Minibinder variants against CD209 antigen-like protein D

The target is CD209 antigen-like protein D from Saccostrea cucullata.

Target sequence (possibly a single domain of the protein): MIFIHAGEGWMFYGNHYYLNIRSNATWHNAKLACENIGAHLVTIETEEENTWLTETFVPVWDHAECSSWWHCCSHWIGANDIEQEGRFVWTENNNNVTSYSNWYPGEPDDNSGQHCVDLCRHGFWEDASCNKITSYICEMD

Starting binder sequence: GPVARYLRENFTRDELREILDALQAERAELQRAQAADPGGRDPPEQRANRARAIRYTTQEIEQIQEALAQ

The two are predicted to dock like this:
Amino acid sequence: MIFIHAGEGWMFYGNHYYLNIRSNATWHNAKLACENIGAHLVTIETEEENTWLTETFVPVWDHAECSSWWHCCSHWIGANDIEQEGRFVWTENNNNVTSYSNWYPGEPDDNSGQHCVDLCRHGFWEDASCNKITSYICEMD
Amino acid sequence: GPVARYLRENFTRDELREILDALQAERAELQRAQAADPGGRDPPEQRANRARAIRYTTQEIEQIQEALAQ
Repeated sequence: MIFIHAGEGWMFYGNHYYLNIRSNATWHNAKLACENIGAHLVTIETEEENTWLTETFVPVWDHAECSSWWHCCSHWIGANDIEQEGRFVWTENNNNVTSYSNWYPGEPDDNSGQHCVDLCRHGFWEDASCNKITSYICEMD
Repeated sequence: GPVARYLRENFTRDELREILDALQAERAELQRAQAADPGGRDPPEQRANRARAIRYTTQEIEQIQEALAQ
């Protein structure tokens, strides 16, 4: 959105601030956009965090806000395996995605070129082409 | 309920039927995958995620069926 300072548009949860940006972007552009405002693409470390983000930002039934209601109302998150296929890391800190994940059944099923991760309806994660254009979530600590 | 009213107000009946068919196919595939592992040999998290996906698609199917019932 147009808020570039903490406070307006930012939502506070679990000692972190989160901003949902519905200005569709590739994963790389989303990463840069979050960084330009002093944030990073969201890192999701717990089920509680994943649930709150999903309930807050990823509507199941919002036809107007999603290109395909039943498929996935996608939001980019910081997880990716760009540097090494199969080794998912958080772009904020390059730590491995290890303690918590919420992959949709059968994911990650990394077809060639699917190195970026989005949050979909009901909080499931899917890998997708980093060139896909969708919404994204920034986090500020 | 409020979700069924939202669906009736924002989707055509043809769109709702198409979505219903897609969700029923998705649930059937998840159910087949779960049934194919009766001894629980898949990783526990994978099995749990399939169970959650089945529950969520069932809830979505019920909401669309309620919307179509009017």

All structures and changes in binding described here are predictions, not measurements.

1. I19→F leaves the modelled interaction about as strong as before. In helix 2 of the binder, I19 lies against the target's loop residues W69 and W70, whereas phenylalanine keeps only the contact with W69. An aromatic ring seems to be accepted beside these tryptophans without offering an advantage. The starting design remains the parent sequence, on which the next mutation is made.

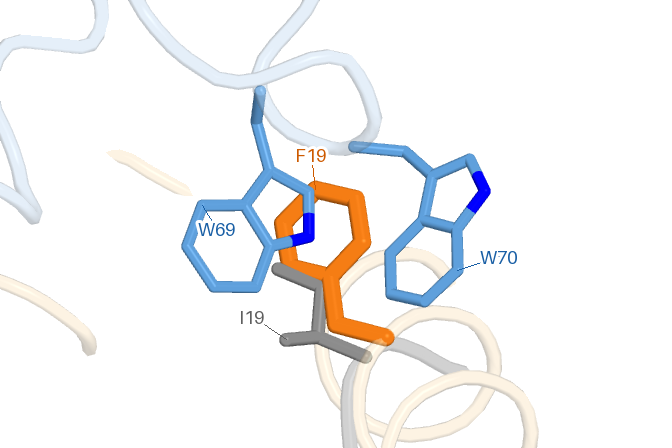
Binder mutation I19→F beside target W69 and W70, with the old side chain in gray, the new one in orange and target residues in blue. Throughout, dashed lines are the polar contacts of just the one model drawn; the text follows the consensus of the predictions, so the two can differ.

2. With F11→I, the modelled interaction is essentially unchanged. F11, in a binder loop, rests against target H63 and W69, while the smaller isoleucine only grazes W69. The ring's contacts therefore appear to contribute little. The parent sequence keeps F11.

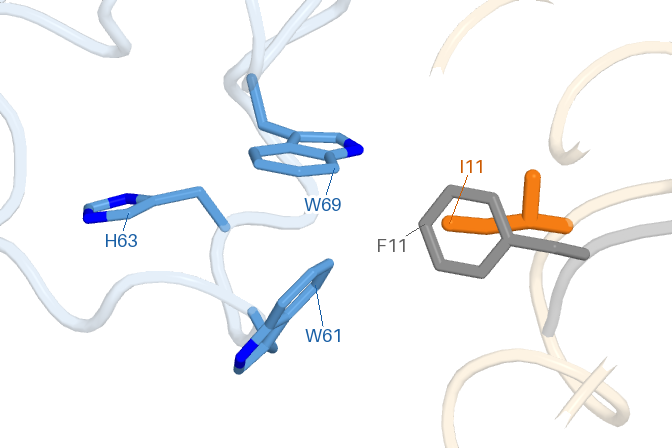
Binder mutation F11→I with target W61, H63 and W69.

3. I19→D/E45→Y makes the modelled interaction weaker. Binder D19 still lies against target W69 and W70 and adds a hydrogen bond to W69. In helix 3, E45 lightly touches target S101, but tyrosine finds no lasting partner. Contacts also shift elsewhere, with binder E60 losing target V60 and binder I64 losing target W61. Placing a carboxylate against tryptophans may cost more in lost hydration than the hydrogen bond returns, although either mutation could be responsible. Neither is kept.

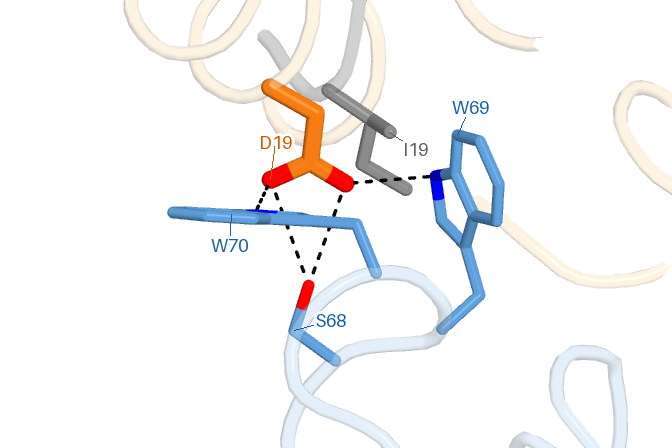
Binder mutation I19→D with target S68, W69 and W70.

4. L7→I/E26→I has no clear effect on the modelled interaction. Either side chain at position 7, in helix 1, contacts target W61. In helix 2, E26 forms a hydrogen bond to target Y104 and a salt bridge with target R121, and isoleucine gives up both for a faint contact with Y104. New contacts from binder F11 to target W61 and from binder E60 to target W69 may compensate, or these polar bonds may simply be worth little. The parent sequence stays as it is.

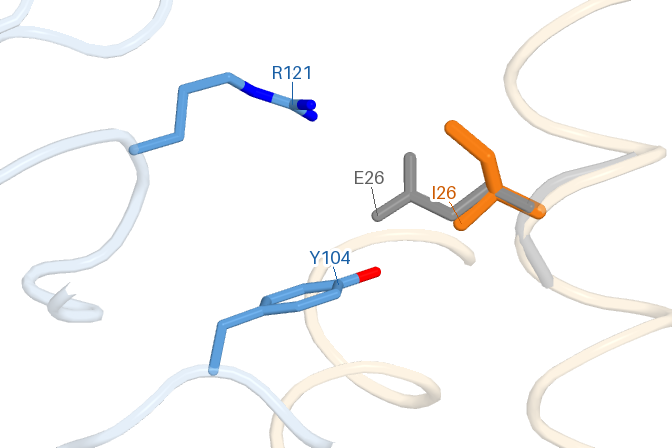
Binder mutation E26→I with target Y104 and R121.

5. After A48→R, the modelled interaction gets stronger. The alanine, in helix 3, has no consistent contact with the target, while arginine just reaches E47 on a target helix. Next door, binder N49 gains a contact with target P105. Attraction between opposite charges is a plausible reason for the gain, since it does not need tight packing. R48 becomes part of the parent sequence.

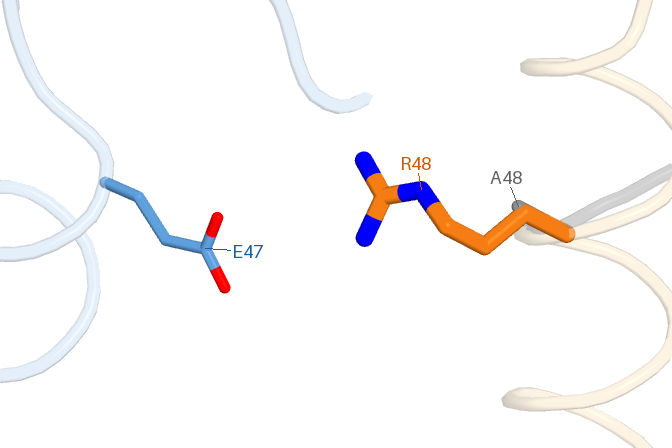
Binder mutation A48→R with target E47.

6. L23→Q/E60→Q gives a far weaker modelled interaction, and the binder can no longer be placed reliably on the target. In the parent sequence, L23 in helix 2 only brushes target R121. E60 in helix 3 fits against target V60, W61 and H122, with a salt bridge to R121 and a hydrogen bond to H122. Glutamine has a similar shape but lacks the charge for that salt bridge. This makes E60→Q the likelier cause, though a polar residue at 23 could also unsettle the binder's fold. Both mutations are dropped.

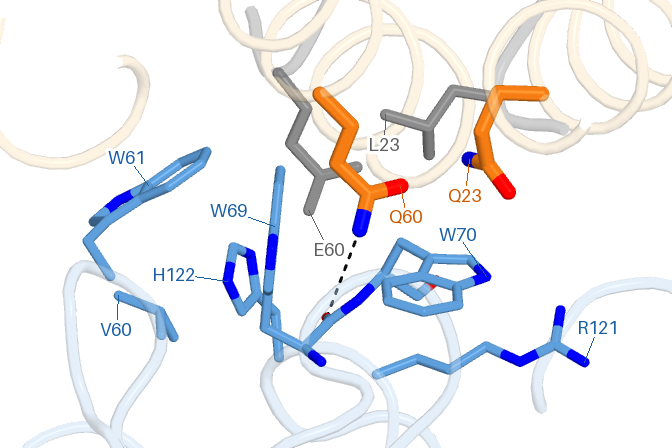
Binder mutations E60→Q and L23→Q with target V60, W61, W69, W70, R121 and H122.

7. N49→L weakens the modelled interaction greatly. N49, in helix 3, hydrogen-bonds to the backbone of target W103 and sits against target P105 and F124. Leucine is close in size but cannot form that bond, so it may leave a backbone polar group covered and without a partner. Its actual contacts are unknown because the predicted placement of this design is unreliable. The parent sequence retains N49.

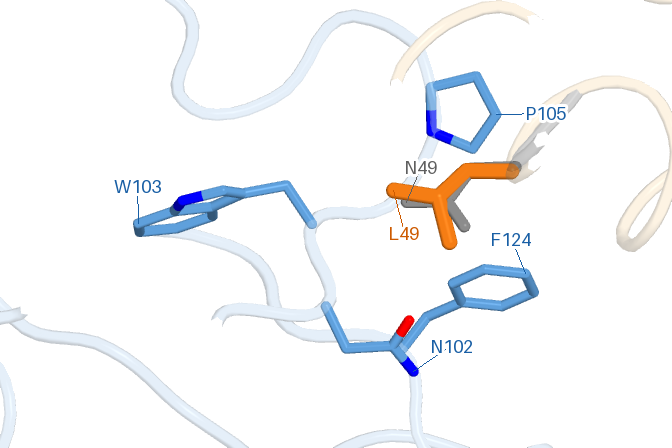
Binder mutation N49→L, laid onto the pose of the parent sequence, with target N102, W103, P105 and F124.

8. For Y56→F, the modelled interaction holds about level. Both rings at this helix 3 position lie against target H122 and F124. In this background the ring seems to supply what is needed, with little help from the hydroxyl. The mutation is not carried forward.

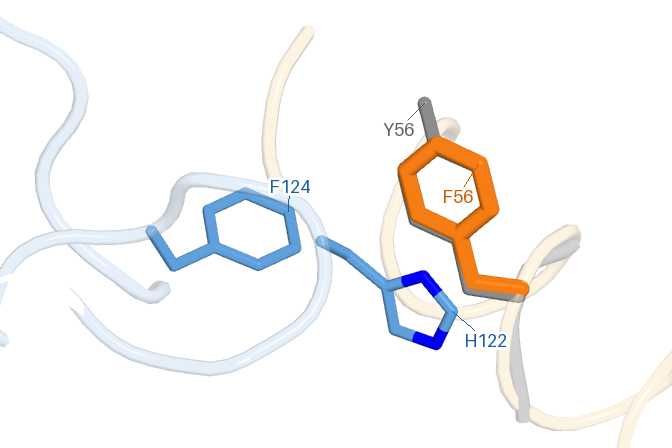
Binder mutation Y56→F with target H122 and F124.

9. R50→A makes little difference to the modelled interaction. R50, in helix 3, leans on target P105, which alanine hardly reaches. Binder N49 also loses its contact with P105 but gains a hydrogen bond to target N102, and binder Q63 switches from packing against target W61 to hydrogen bonding with it. These changes may balance, and the long side chain at 50 appears dispensable. The parent sequence is unchanged.

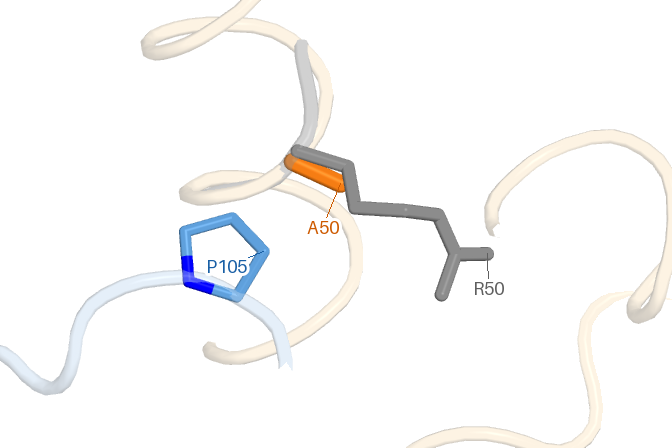
Binder mutation R50→A with target P105.

10. With N49→V, the modelled interaction becomes much weaker, and no dependable bound arrangement emerges. Valine is shorter than leucine but just as unable to replace the asparagine's hydrogen bond to the backbone of target W103. Although target P105 and F124 offer nonpolar surface, a smaller hydrophobic side chain apparently cannot stand in for the amide either. The design is set aside.

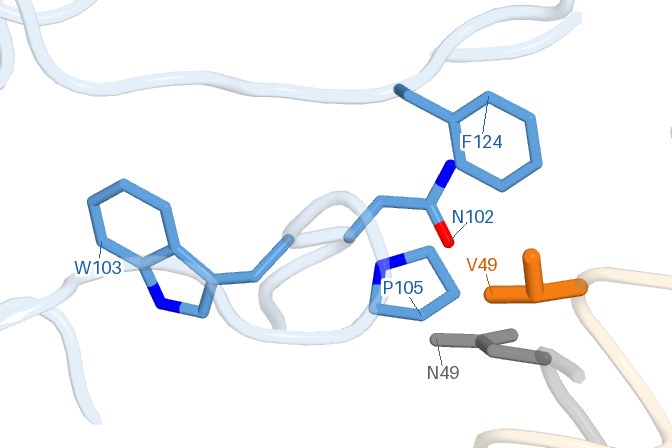
Binder mutation N49→V with target N102, W103, P105 and F124.

11. Q46→T/R52→L strengthens the modelled interaction. Both positions are in helix 3. Q46 has no regular partner, whereas threonine lightly meets target P105 and G106. R52 hydrogen-bonds to target N102 and lies against target F124, and leucine keeps only a slight touch on F124. Binder N49 now bonds to N102 instead, binder E45 to the backbone of target W103, and binder Q63 to target W61, while binder A53 loses its contact with P105. The gain may come from this rearranged hydrogen bonding, but it cannot be assigned to either mutation alone. Both enter the parent sequence.

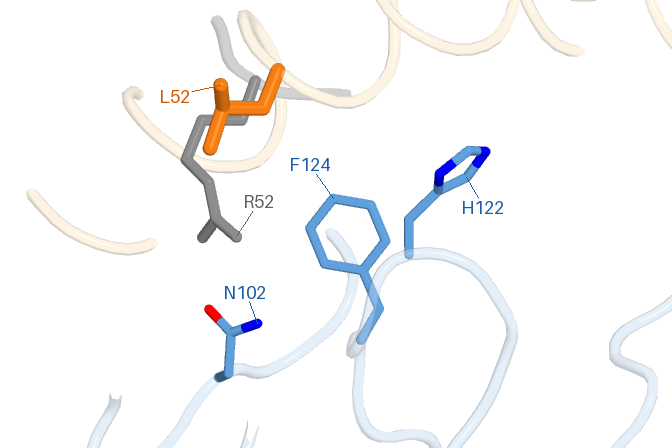
Binder mutation R52→L with target N102, H122 and F124.

12. T46→L/R50→W yields a weaker modelled interaction. The direct contacts change little: position 46 still skims target P105 and G106, and position 50 still rests on P105. Binder A53 gains contacts with target Y104 and P105, but binder E45 loses its hydrogen bond to the backbone of target W103. The bulkier pair may alter how helix 3 sits on this loop, trading a useful polar bond for less useful packing. The share of each mutation is unknown, and neither is kept.

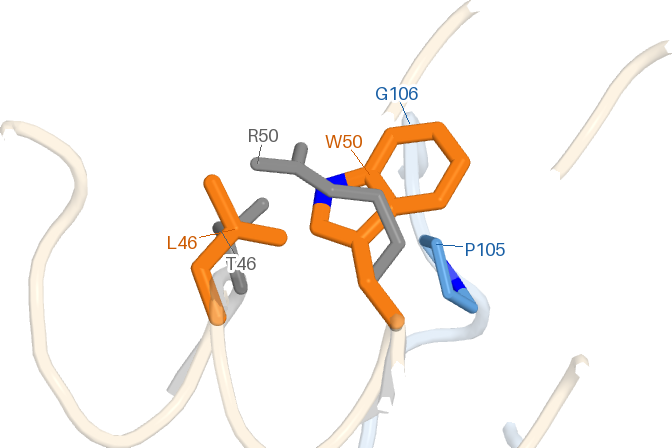
Binder mutations R50→W and T46→L with target P105 and G106.

13. Y56→F, now on the parent sequence carrying T46 and L52, makes the modelled interaction weaker. The ring contacts target H122 and F124 as before, while binder Q63 goes from hydrogen bonding with target W61 to simply lying against it. The contacts at 56 do not explain why this mutation is neutral in design 8 and costly here. One possibility is the Q63 bond, which the earlier parent sequence does not have to lose. Y56 stays.

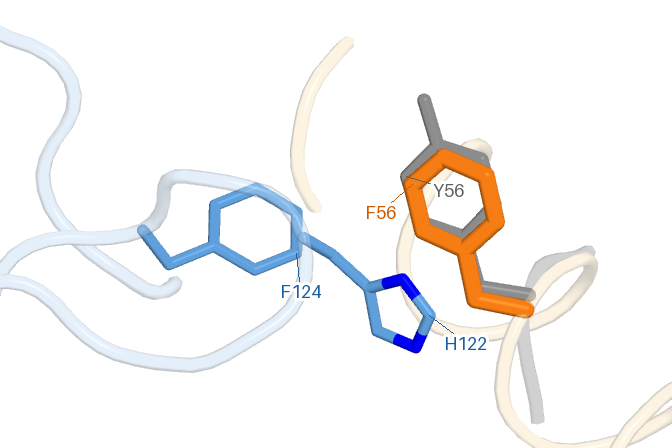
Binder mutation Y56→F beside target H122 and F124.

14. Q34→E produces a stronger modelled interaction. Neither side chain at this helix 2 position makes a persistent contact with the target. The differences appear in helix 3, where binder E45 settles against target S101 and bonds to the backbone of target N102, and binder T46 meets target P105 more firmly. The added charge may act indirectly, but the contacts do not show how. E34 joins the parent sequence.

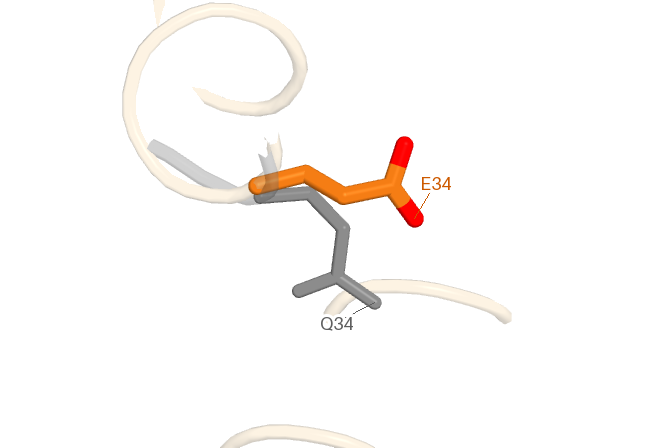
Binder mutation Q34→E, with no target residue near enough to be drawn.

15. After I64→V, the modelled interaction stays about the same. Valine, near the end of helix 3, preserves the isoleucine's contact with target W61, suggesting that a slightly smaller nonpolar side chain is enough. Elsewhere, binder Y6 gains a hydrogen bond to the W61 backbone and binder E45 loses its packing against target S101. The parent sequence keeps I64.

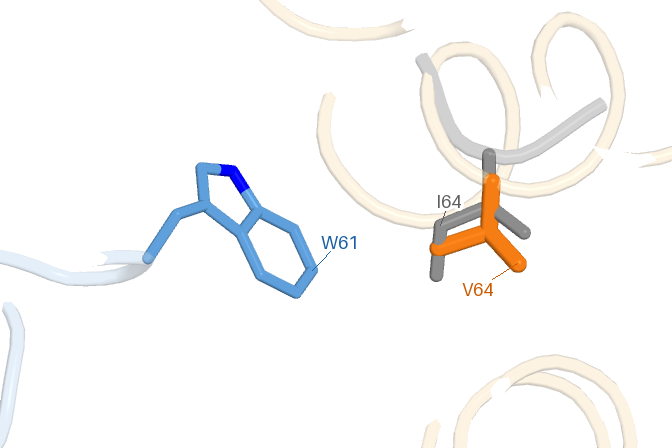
Binder mutation I64→V with target W61.

16. R48→D/Q63→Y leaves the modelled interaction far weaker. In helix 3, R48 makes light contact with target E47 and N102, and Q63 hydrogen-bonds to target W61. Neither replacement holds a contact with the target. Binder E45 also loses its bond to the N102 backbone, and binder T46 and E60 lose packing against target P105 and V60, respectively. Aspartate may be repelled by target E47, which would fit the benefit of arginine in design 5, but this design alone cannot separate the mutations. Both are discarded.

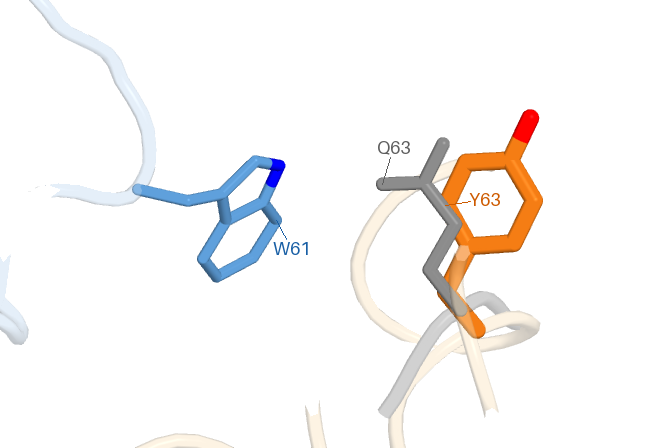
Binder mutation Q63→Y with target W61.

17. With Q63→Y alone, the modelled interaction gets weaker. Tyrosine gives up the hydrogen bond to target W61 without stacking on its ring, and binder E60 loses packing against target V60 and H122. A flexible amide seems to suit this spot better than a large aromatic group. The loss is smaller than in design 16, which implies that R48→D does additional harm there. Q63 is retained.

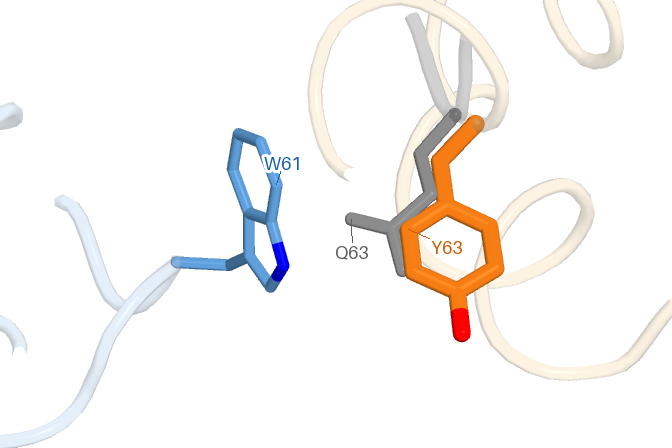
Binder mutation Q63→Y beside target W61.

18. N49→M results in a much weaker modelled interaction, with the binder's position too uncertain to read contacts from. In this parent sequence, N49 hydrogen-bonds to target N102 and the backbone of target W103 while touching target P105 and F124. Flexible methionine fares like the branched leucine and valine, which points to the missing amide as the shared problem. The mutation is not adopted.

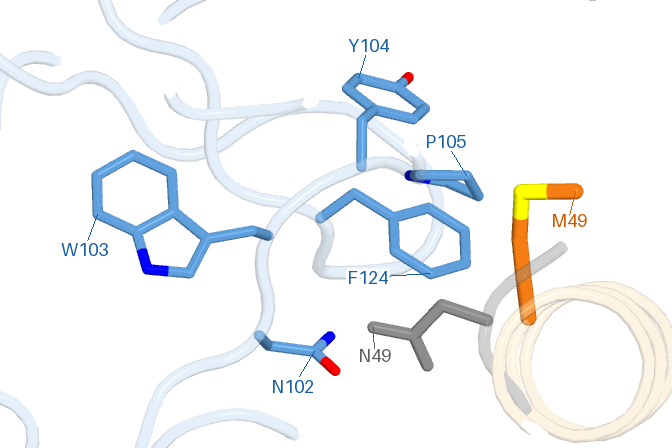
Binder mutation N49→M with target N102, W103, Y104, P105 and F124.

The best design overall is design 14, which carries Q34→E/Q46→T/A48→R/R52→L. Its modelled interaction is far stronger than that of the starting design, and its interface is predicted with confidence.

Final binder sequence: GPVARYLRENFTRDELREILDALQAERAELQRAEAADPGGRDPPETRRNRALAIRYTTQEIEQIQEALAQ

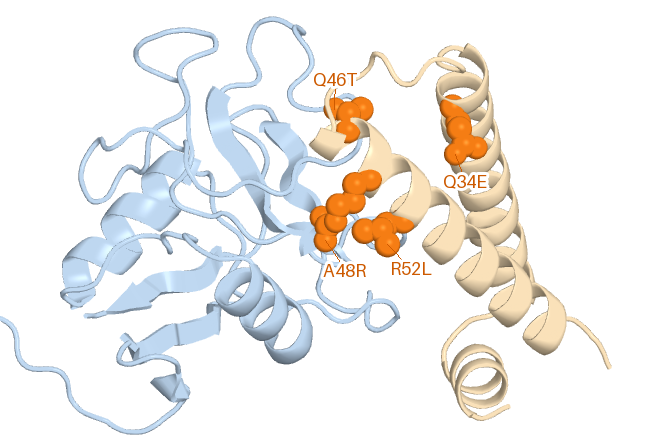
The whole final complex, with the target in pale blue, the binder in pale orange and the side chains that differ from the start as orange spheres.

Against this target, the predictions favor a binder whose helix 3 makes well-placed polar contacts along the target loop from S101 to G106. The clearest preference is for asparagine at binder position 49, bonded to target N102 and the W103 backbone. Binder E45 adds hydrogen bonds to the same loop. Further along the helix, the favored residues are tyrosine at 56 against target H122 and F124, glutamate at 60 paired with target R121 and H122, and glutamine at 63 bonded to target W61. The case for E45 and E60 is less direct, since each is changed only alongside another position. Around these residues, the predictions favor arginine at 48 near target E47, threonine at 46 together with leucine at 52, and glutamate at 34, outside the contact surface.

The target's W61, W69 and W70 are met largely by nonpolar binder side chains, whose exact shape seems to matter less: hydrophobic swaps at binder positions 11, 19 and 64 are tolerated. The predictions argue most strongly against hydrophobic replacements for binder N49. They also disfavor aspartate at 48, tyrosine at 63 and, once T46 and L52 are present, phenylalanine at 56, as well as the pairs L23→Q/E60→Q, I19→D/E45→Y and T46→L/R50→W.